Target, a thioredoxin family protein from Gammaproteobacteria: MLKIESAQALSDARNGASLILFGGEQCGVCHALKPKLQDMLSTEFPLVSGYYIDCHGRAAGTCAQERVFSLPVVQIWLEGKLFAEFSRVFSLGQVQAAIAHPYRLLFE

Starting antibody Fv: VH: QVQLQESGPGLVKPSETLSLTCTVSGYSIRRKDLWGWIRQPPGKGLEWIGSILANRLTSYNPSLKTRVTISVDTSKNQFSLKLSSVTAADTAVYYCARLLLPRPRRRRPPDDAIDIWGQGTMVTVSS VL: QSALTQPPSASGSPGQSVTISCTGTSSDIIGYNYVSWYQQHPGKAPKLMIYENSKRPSGVPDRFSGSKSGNTASLTVSGLQAEDEADYYCSSFWPHLRVVFGGGTKLTVL

Predicted complex (target, then binder):
Amino acid sequence: MLKIESAQALSDARNGASLILFGGEQCGVCHALKPKLQDMLSTEFPLVSGYYIDCHGRAAGTCAQERVFSLPVVQIWLEGKLFAEFSRVFSLGQVQAAIAHPYRLLFE
Amino acid sequence: QVQLQESGPGLVKPSETLSLTCTVSGYSIRRKDLWGWIRQPPGKGLEWIGSILANRLTSYNPSLKTRVTISVDTSKNQFSLKLSSVTAADTAVYYCARLLLPRPRRRRPPDDAIDIWGQGTMVTVSS
Amino acid sequence: QSALTQPPSASGSPGQSVTISCTGTSSDIIGYNYVSWYQQHPGKAPKLMIYENSKRPSGVPDRFSGSKSGNTASLTVSGLQAEDEADYYCSSFWPHLRVVFGGGTKLTVL
Repeated sequence: MLKIESAQALSDARNGASLILFGGEQCGVCHALKPKLQDMLSTEFPLVSGYYIDCHGRAAGTCAQERVFSLPVVQIWLEGKLFAEFSRVFSLGQVQAAIAHPYRLLFE
Repeated sequence: QVQLQESGPGLVKPSETLSLTCTVSGYSIRRKDLWGWIRQPPGKGLEWIGSILANRLTSYNPSLKTRVTISVDTSKNQFSLKLSSVTAADTAVYYCARLLLPRPRRRRPPDDAIDIWGQGTMVTVSS
Repeated sequence: QSALTQPPSASGSPGQSVTISCTGTSSDIIGYNYVSWYQQHPGKAPKLMIYENSKRPSGVPDRFSGSKSGNTASLTVSGLQAEDEADYYCSSFWPHLRVVFGGGTKLTVL
């Protein structure tokens, strides 16, 4: 996943087909989730770009502006629109299921 | 069988717009194909300029993005490149191509799991 | 900013093996994306030699092999022959379908 470090980089990421993980260095669940999401994207959804934001690092202000108050948060953006959002408690399978159908319609 | 052929002026004056067309024969431009333009300055490496999915989703090299437009004309089975405000640095061989899309790793590759390139056309920017 | 880095040159004698590396300047590019390798002889269009990290198109000799470990992809040419003297480019995707080429490696057969 490509690291987002500014509000402009976040805006740019949202202009394409993207999965955005809001995480943090001190979030153990986020560290476990990041590689699993990256593997899912590379194996099943290669046209969806993966991004992560470290809300405990340089991007803390950006996360605050987006009102991300708990971690992890996963957003799915398609065609410049927020398609799905997952926060706090969710499974990799739920994220996969949300992407599968619209991905097929857009890219297959 | 499938062939791509670049066409357009070989000489362009500085500050003008470079305009190239790629004609696709033996294959109809389809919604899910990735069509790209790549250039190579003399003695230098390959540089991707941009690509378009036939559903009009464009992607451009950030270093060229403000000067580049790629479009598709499905009625003529062609896609095109416009590069504005050219300088001598834009002198290169220009290739059009059908590029491989990234595919789910669990799916079998299609029988045409290769890209297809045009022969290339030299464009010189000179006053 | 992020690019694919290749050595500018490589060389080997006939019959030897040569490996050309391709390393992403962003740690996540090569590790999670497919890598392709292209061969280009002077005056000709690039020819696809390896796709999806290690697969060969029909007609490409099996002495050409690709591999990937971490953020580094490798093209190995075994049993070097004179016709293998060419420029070699790696390629992968940057986010949002941006295509990235390495700077190229000139392979000389001594």

Residues are numbered sequentially along each chain, and binder residues carry the label VH or VL. The structures, and every verdict on whether binding rose, fell or held, came from computation rather than measurement.

The site spanned both ends of the target and the stretch from Thr43 to Tyr51. In the starting model, CDR-H3 lay along Thr43, Glu44, Pro46 and Leu47 and reached the terminal Glu108. CDR-H1 and CDR-H2 met the tail around Leu105 and Phe107, while the VL loops touched Met1, Leu2, Gln38 and a patch around Tyr51. This design was the first lead.

VH R105N replaced a CDR-H3 arginine that packed against target Thr43 and shared a backbone-to-backbone hydrogen bond with it. The binder bearing it was predicted to fall far short of the current lead. No reliable pose emerged. Asparagine retains the backbone groups, so the long arginine side chain probably contributed something of its own.

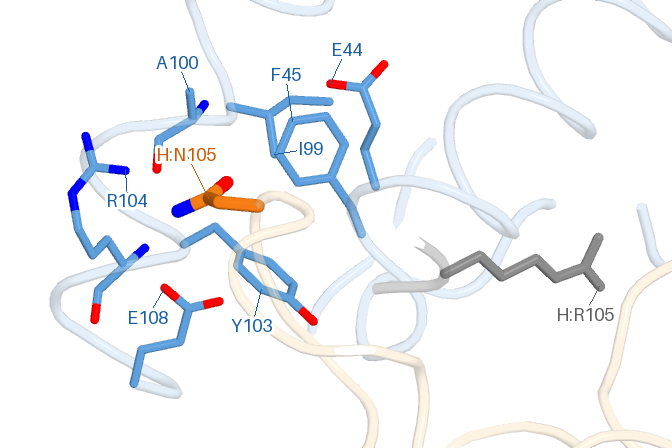
VH R105N laid onto the lead's pose near target Glu44, Tyr103 and Glu108, with the old side chain gray, the new one orange and target residues blue. Throughout, dashed lines are the polar contacts of just the one model drawn; the text goes by what most predictions agree on, which may be fewer bonds.

In CDR-H1, VH R31E reversed the charge of a residue hydrogen-bonded to the backbone of target Leu105. Against the current lead, the mutant lost heavily on predicted affinity. The glutamate made no lasting contact, plausibly because a carboxylate cannot donate a hydrogen bond to a backbone carbonyl.

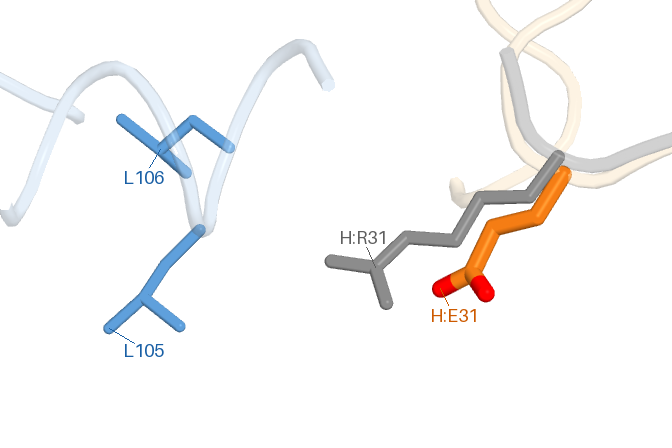
VH R31E beside target Leu105 and Leu106.

VH R31W/K32N/P104V changed the same arginine along with VH Lys32, which lay against target Phe107 and Glu108 and bonded to the latter's backbone, and VH Pro104, which rested on Glu44 and Pro46. The computed effect was to weaken binding greatly, and the complex could not be modelled with confidence. Lost positive charge or a looser CDR-H3 might have been responsible, but the substitutions could not be separated.

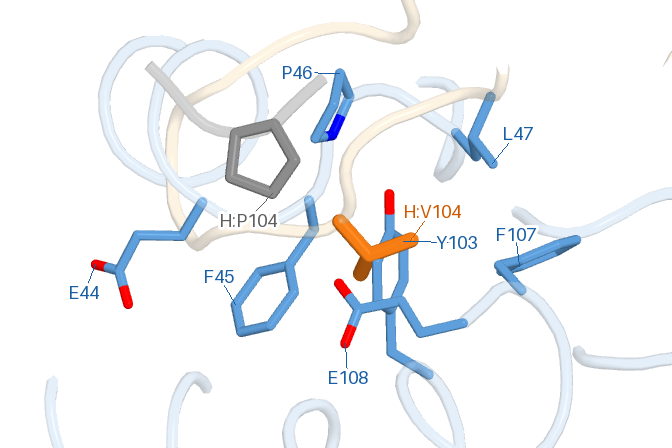
VH P104V overlaid on the lead's pose near target Glu44, Pro46 and Leu47.

VL Y32R exchanged a CDR-L1 tyrosine that packed against target Gln38. Following this substitution, the target was expected to be bound far less well than by the current lead. With no dependable pose to inspect, one could only infer that a flat ring suited this spot better than a flexible cation.

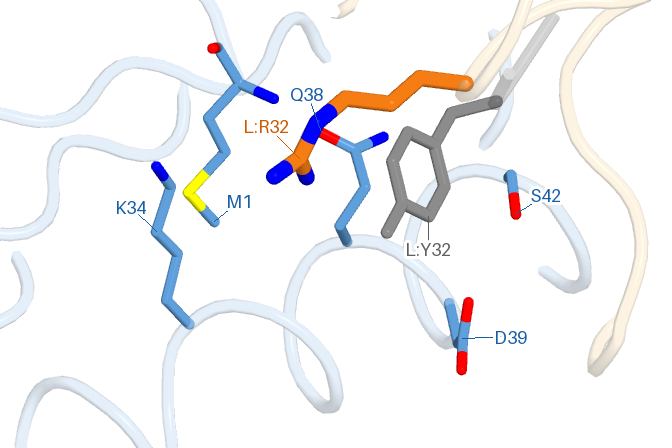
VL Y32R placed on the lead's pose near target Met1, Lys34 and Gln38.

The next mutant combined VH L53I with VL I29D/H96N. VH Leu53 touched target Phe107, and VL Ile29 had no steady partner. VL His96, in CDR-L3, packed against Ala13, Gly16 and Tyr51, hydrogen-bonded to Ser18 and Tyr51, and bonded through its backbone to Ser49. In silico, the combination lowered affinity. VH Ile53 still met Phe107, and VL Asp29 stayed off the target. VL Asn96 kept the Ser49 and Tyr51 bonds but lost the packing and the Ser18 bond, making the missing ring a likely, though unproven, cause.

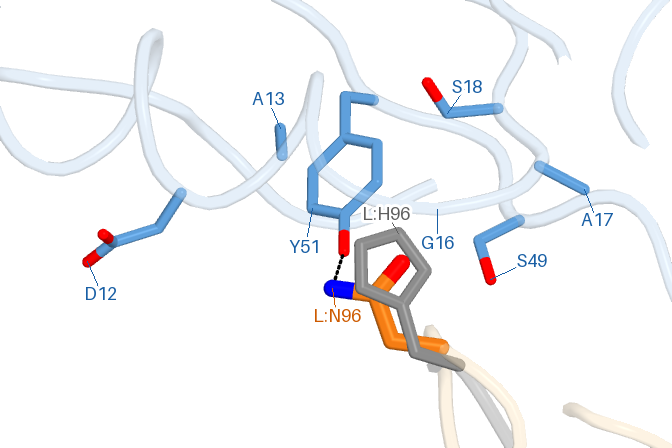
VL H96N among target Ala13, Gly16, Ser18, Ser49 and Tyr51.

VH L101T/P104G with VL L97I altered the leucines that packed against target Leu47, together with the proline over Glu44 and Pro46. This mutant lost much of its predicted affinity and had no convincing pose. Reshaping the hydrophobic cover while making CDR-H3 more flexible may have disrupted the fit.

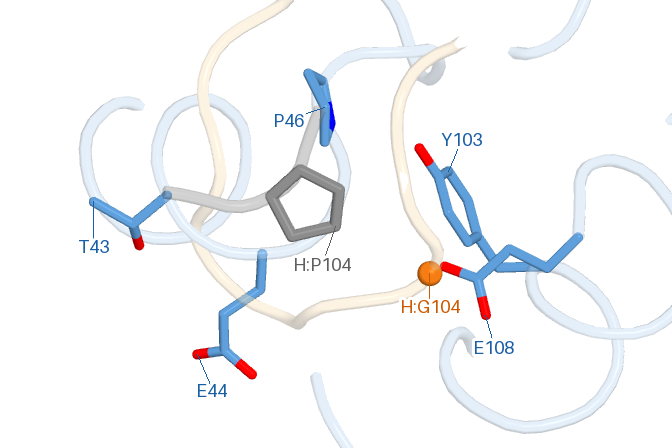
VH P104G superimposed on the lead's pose near target Thr43, Glu44 and Pro46.

VH L57F/R103Q with VL W94G involved peripheral residues. VH Leu57 in CDR-H2 grazed target Phe107, VH Arg103 grazed Pro46, and VL Trp94 had no steady contact. The binder bearing these substitutions outperformed the current lead in prediction, and all were carried forward. VH Phe57 packed against Glu79 and Phe107, while VH Gln103 and VL Gly94 engaged no more than their predecessors. Elsewhere, VH Arg106 gained a salt bridge to Glu108, VL Asp28 reached Leu2, and VL Phe93 took over from VL Leu97 against Leu47. The larger ring plausibly filled spare room, although its contribution was not isolated.

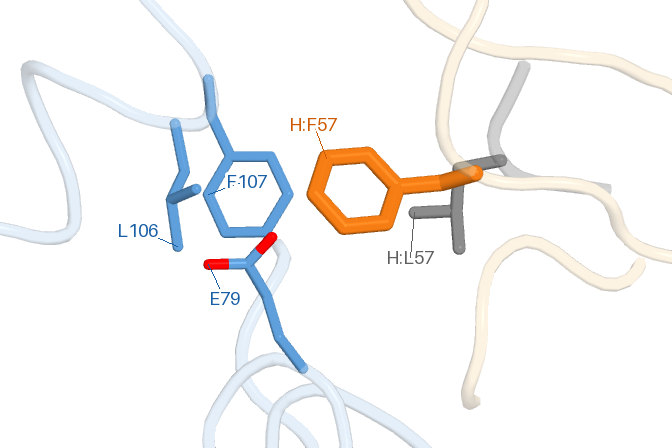
VH L57F beside target Glu79, Leu106 and Phe107.

VL L97F enlarged a CDR-L3 residue that now only brushed target Leu47. Against the current lead, it lost on computed affinity. The phenylalanine packed against Leu47 and Phe107, but neighbouring VL His96 came away from Gly16. The added bulk may have nudged the loop out of place, a reminder that new contacts can cost existing ones.

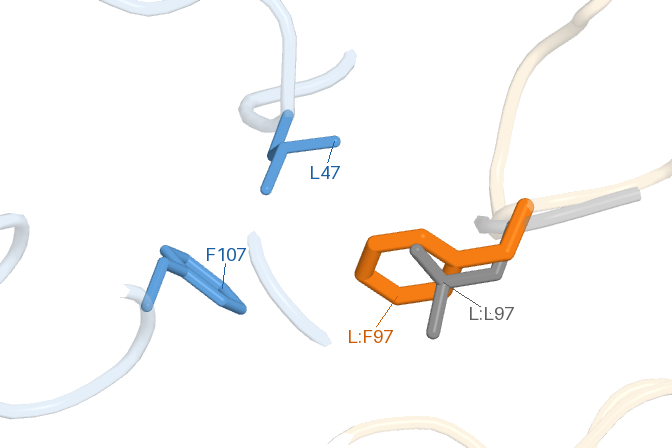
VL L97F with target Leu47 and Phe107.

VH F57K put a lysine in place of the ring lying against target Glu79 and Phe107. Its predicted effect was to weaken binding sharply. The lysine only skimmed Asn15 and Glu79. Also lost were the salt bridge from VH Arg56 to Glu79, the bond from VH Lys32 to the Leu105 backbone, and the packing of VL Asp28 on Leu2. Despite the nearby acid, this position seemed to need hydrophobic surface more than charge.

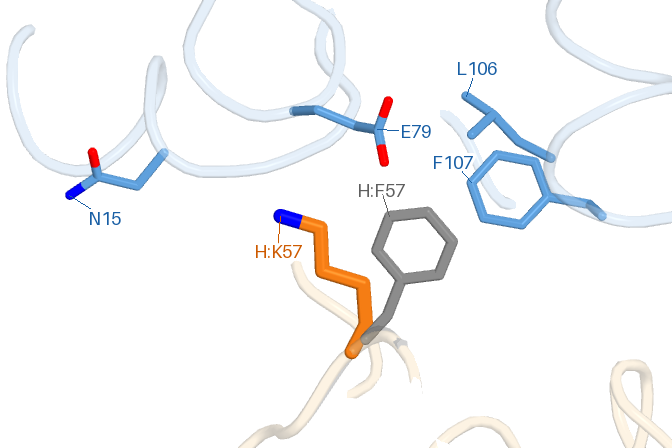
VH F57K near target Asn15, Glu79 and Phe107.

VH F57Q/R106N/R107N replaced that ring and the CDR-H3 arginines salt-bridged to target Glu108. Afterwards, the target was expected to be held far more weakly than by the current lead. VH Gln57 hardly reached Phe107, VH Asn106 brushed Thr43 and Glu44, and VH Asn107 made no stable contact. The surrounding contacts lost with VH F57K disappeared again, implicating the ring, although removing the salt bridges may have added to the cost.

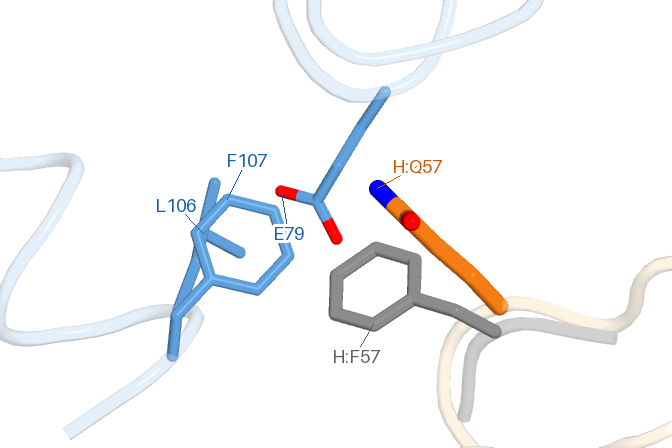
VH F57Q near target Glu79, Leu106 and Phe107.

VH L53W/P102E with VL Y34E changed the leucine against target Phe107, a CDR-H3 proline against Pro46, and a CDR-L1 tyrosine just touching Ser42. In silico, affinity dropped steeply, and no trustworthy pose remained. New acids near a surface bearing Glu44 could have been repelled, or the tryptophan could have been too large.

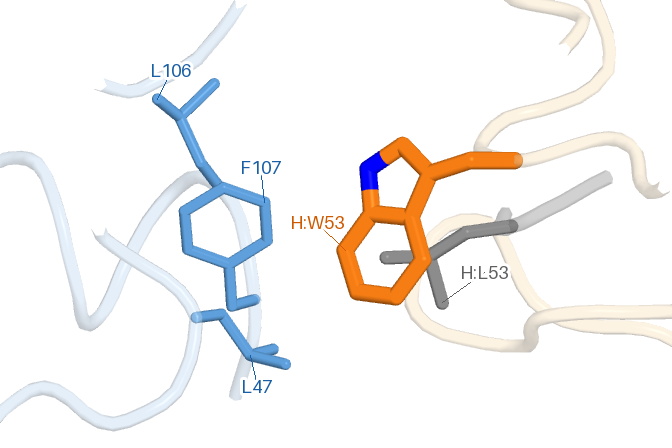
VH L53W laid onto the lead's pose near target Leu47, Leu106 and Phe107.

VH R105N was then tried in the updated lead, where the arginine still packed and bonded against target Thr43. The mutant again lost much of its predicted affinity. This time a pose showed the asparagine bonding to the Thr43 backbone without packing against the residue. VL Pro95 gained contact with Ser49, but VH Pro104 left Glu44, VH Arg107 stopped packing on Glu108, and VH Lys32 lost its Leu105 bond. The arginine probably helped seat the whole loop.

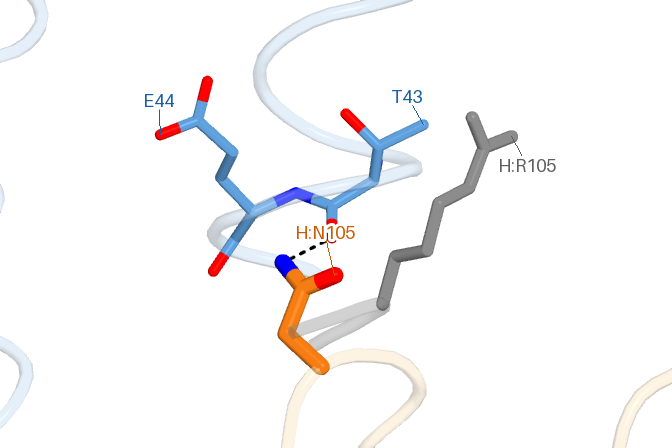
VH R105N beside target Thr43 and Glu44.

VH L53F/I114S with VL P95A changed the leucine against target Phe107, a CDR-H3 isoleucine with no steady contact, and a CDR-L3 proline against Leu2. The binder bearing them was predicted to outperform the current lead, and it became the new one. VH Phe53 packed against Phe107, which VH Phe57 relinquished. VH Ser114 stayed off the target, and VL Ala95 lightly touched Leu2, Ser49 and Tyr51. Aromatic packing or a less constrained CDR-L3 might have helped, but neither was tested alone.

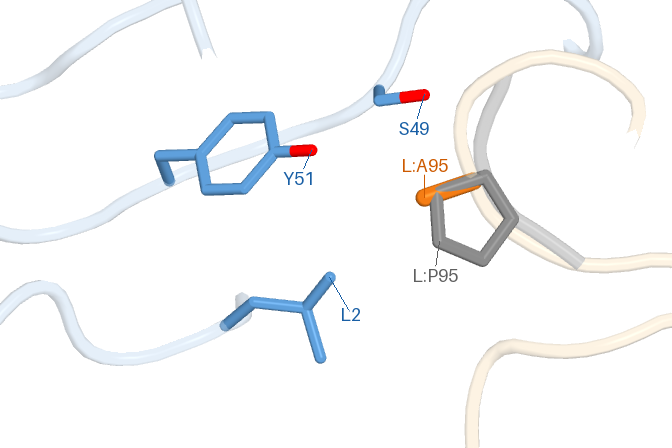
VL P95A near target Leu2, Ser49 and Tyr51.

VH R105L/R107H with VL Y32W replaced the arginines at target Thr43 and Glu108 and the tyrosine at Gln38. Against the current lead, this mutant lost by a wide margin on predicted affinity and could not be placed reliably. The result fitted the earlier sensitivity of VH 105 and VL 32 without establishing which substitution mattered.

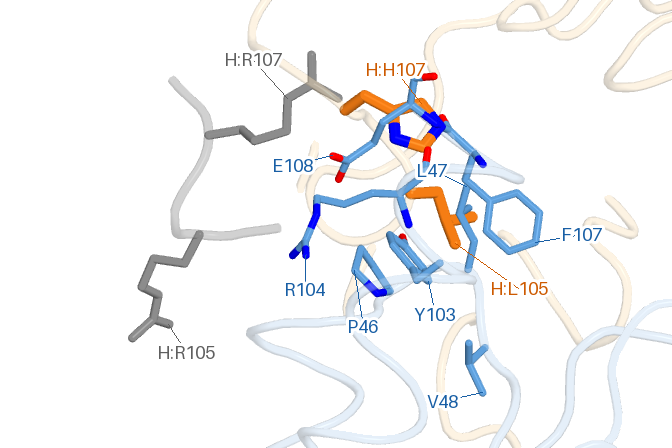
VH R105L/R107H overlaid on the lead's pose near target Pro46, Tyr103, Arg104 and Glu108.

VL N33G removed a CDR-L1 side chain that had no steady contact with the target. Its computed effect was to strengthen binding, and it was carried forward. The glycine made no contact either, but adjacent VL Tyr32 now packed against Leu2 and hydrogen-bonded to the Gly50 backbone. Glycine's conformational freedom probably let the loop reposition its neighbour.

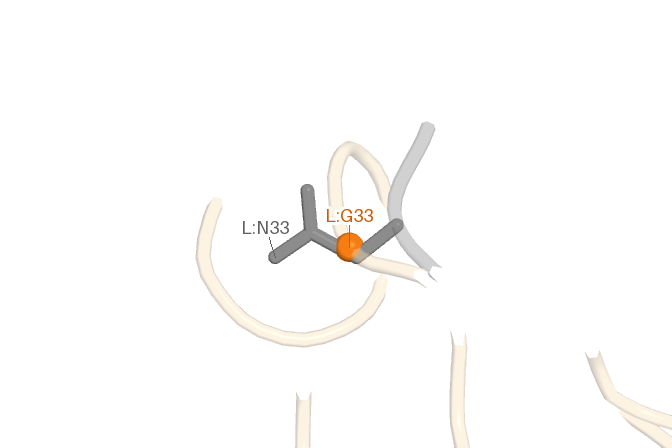
VL N33G, with no target residue close enough to be drawn.

VH R107S shortened an arginine that packed against target Glu108 and formed a salt bridge with it. Following this substitution, the target was expected to be bound about as well as by the current lead, which was retained. The serine barely reached Glu108. The bridge was apparently dispensable, perhaps because VH Arg106 could pair with the same acid.

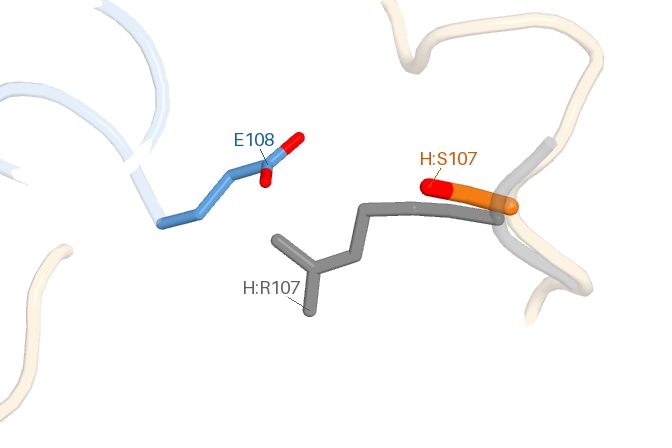
VH R107S beside target Glu108.

The best design carried VH L53F/L57F/R103Q/I114S and VL N33G/W94G/P95A. It had a confidently modelled interface and was predicted to bind far better than the starting antibody.

Final sequence: VH: QVQLQESGPGLVKPSETLSLTCTVSGYSIRRKDLWGWIRQPPGKGLEWIGSIFANRFTSYNPSLKTRVTISVDTSKNQFSLKLSSVTAADTAVYYCARLLLPQPRRRRPPDDASDIWGQGTMVTVSS VL: QSALTQPPSASGSPGQSVTISCTGTSSDIIGYGYVSWYQQHPGKAPKLMIYENSKRPSGVPDRFSGSKSGNTASLTVSGLQAEDEADYYCSSFGAHLRVVFGGGTKLTVL

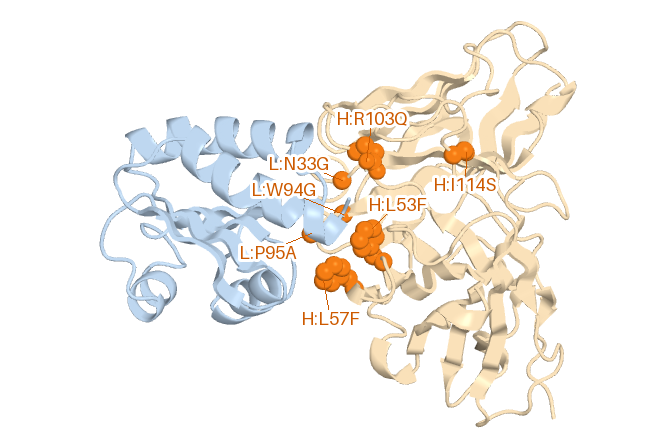
The final complex, with the target pale blue, the binder pale orange and side chains that differ from the start shown as orange spheres.

For this target, the predictions favored hydrophobic rings near the tail, with VH Phe53 against Phe107 and VH Phe57 against Glu79 and Leu106. Along the central stretch they favored keeping arginine at VH 105 over Thr43, with VH Leu101, Pro102 and Pro104 and VL Phe93 covering Glu44, Pro46 and Leu47. On the VL side, they favored Tyr32 reaching target Leu2 and Gly50, a glycine beside it at 33, and His96 against the Tyr51 patch. The preferred models also placed basic side chains by the tail and Glu79, including VH Lys32, Arg56 and Arg106, whereas VH Arg107 was replaceable by serine.

The clearest things to avoid, judging from single substitutions, were glutamate at VH 31, lysine at VH 57, asparagine at VH 105, arginine at VL 32 and phenylalanine at VL 97. Changes to the CDR-H3 prolines were also disfavored, though only ever tested alongside other substitutions.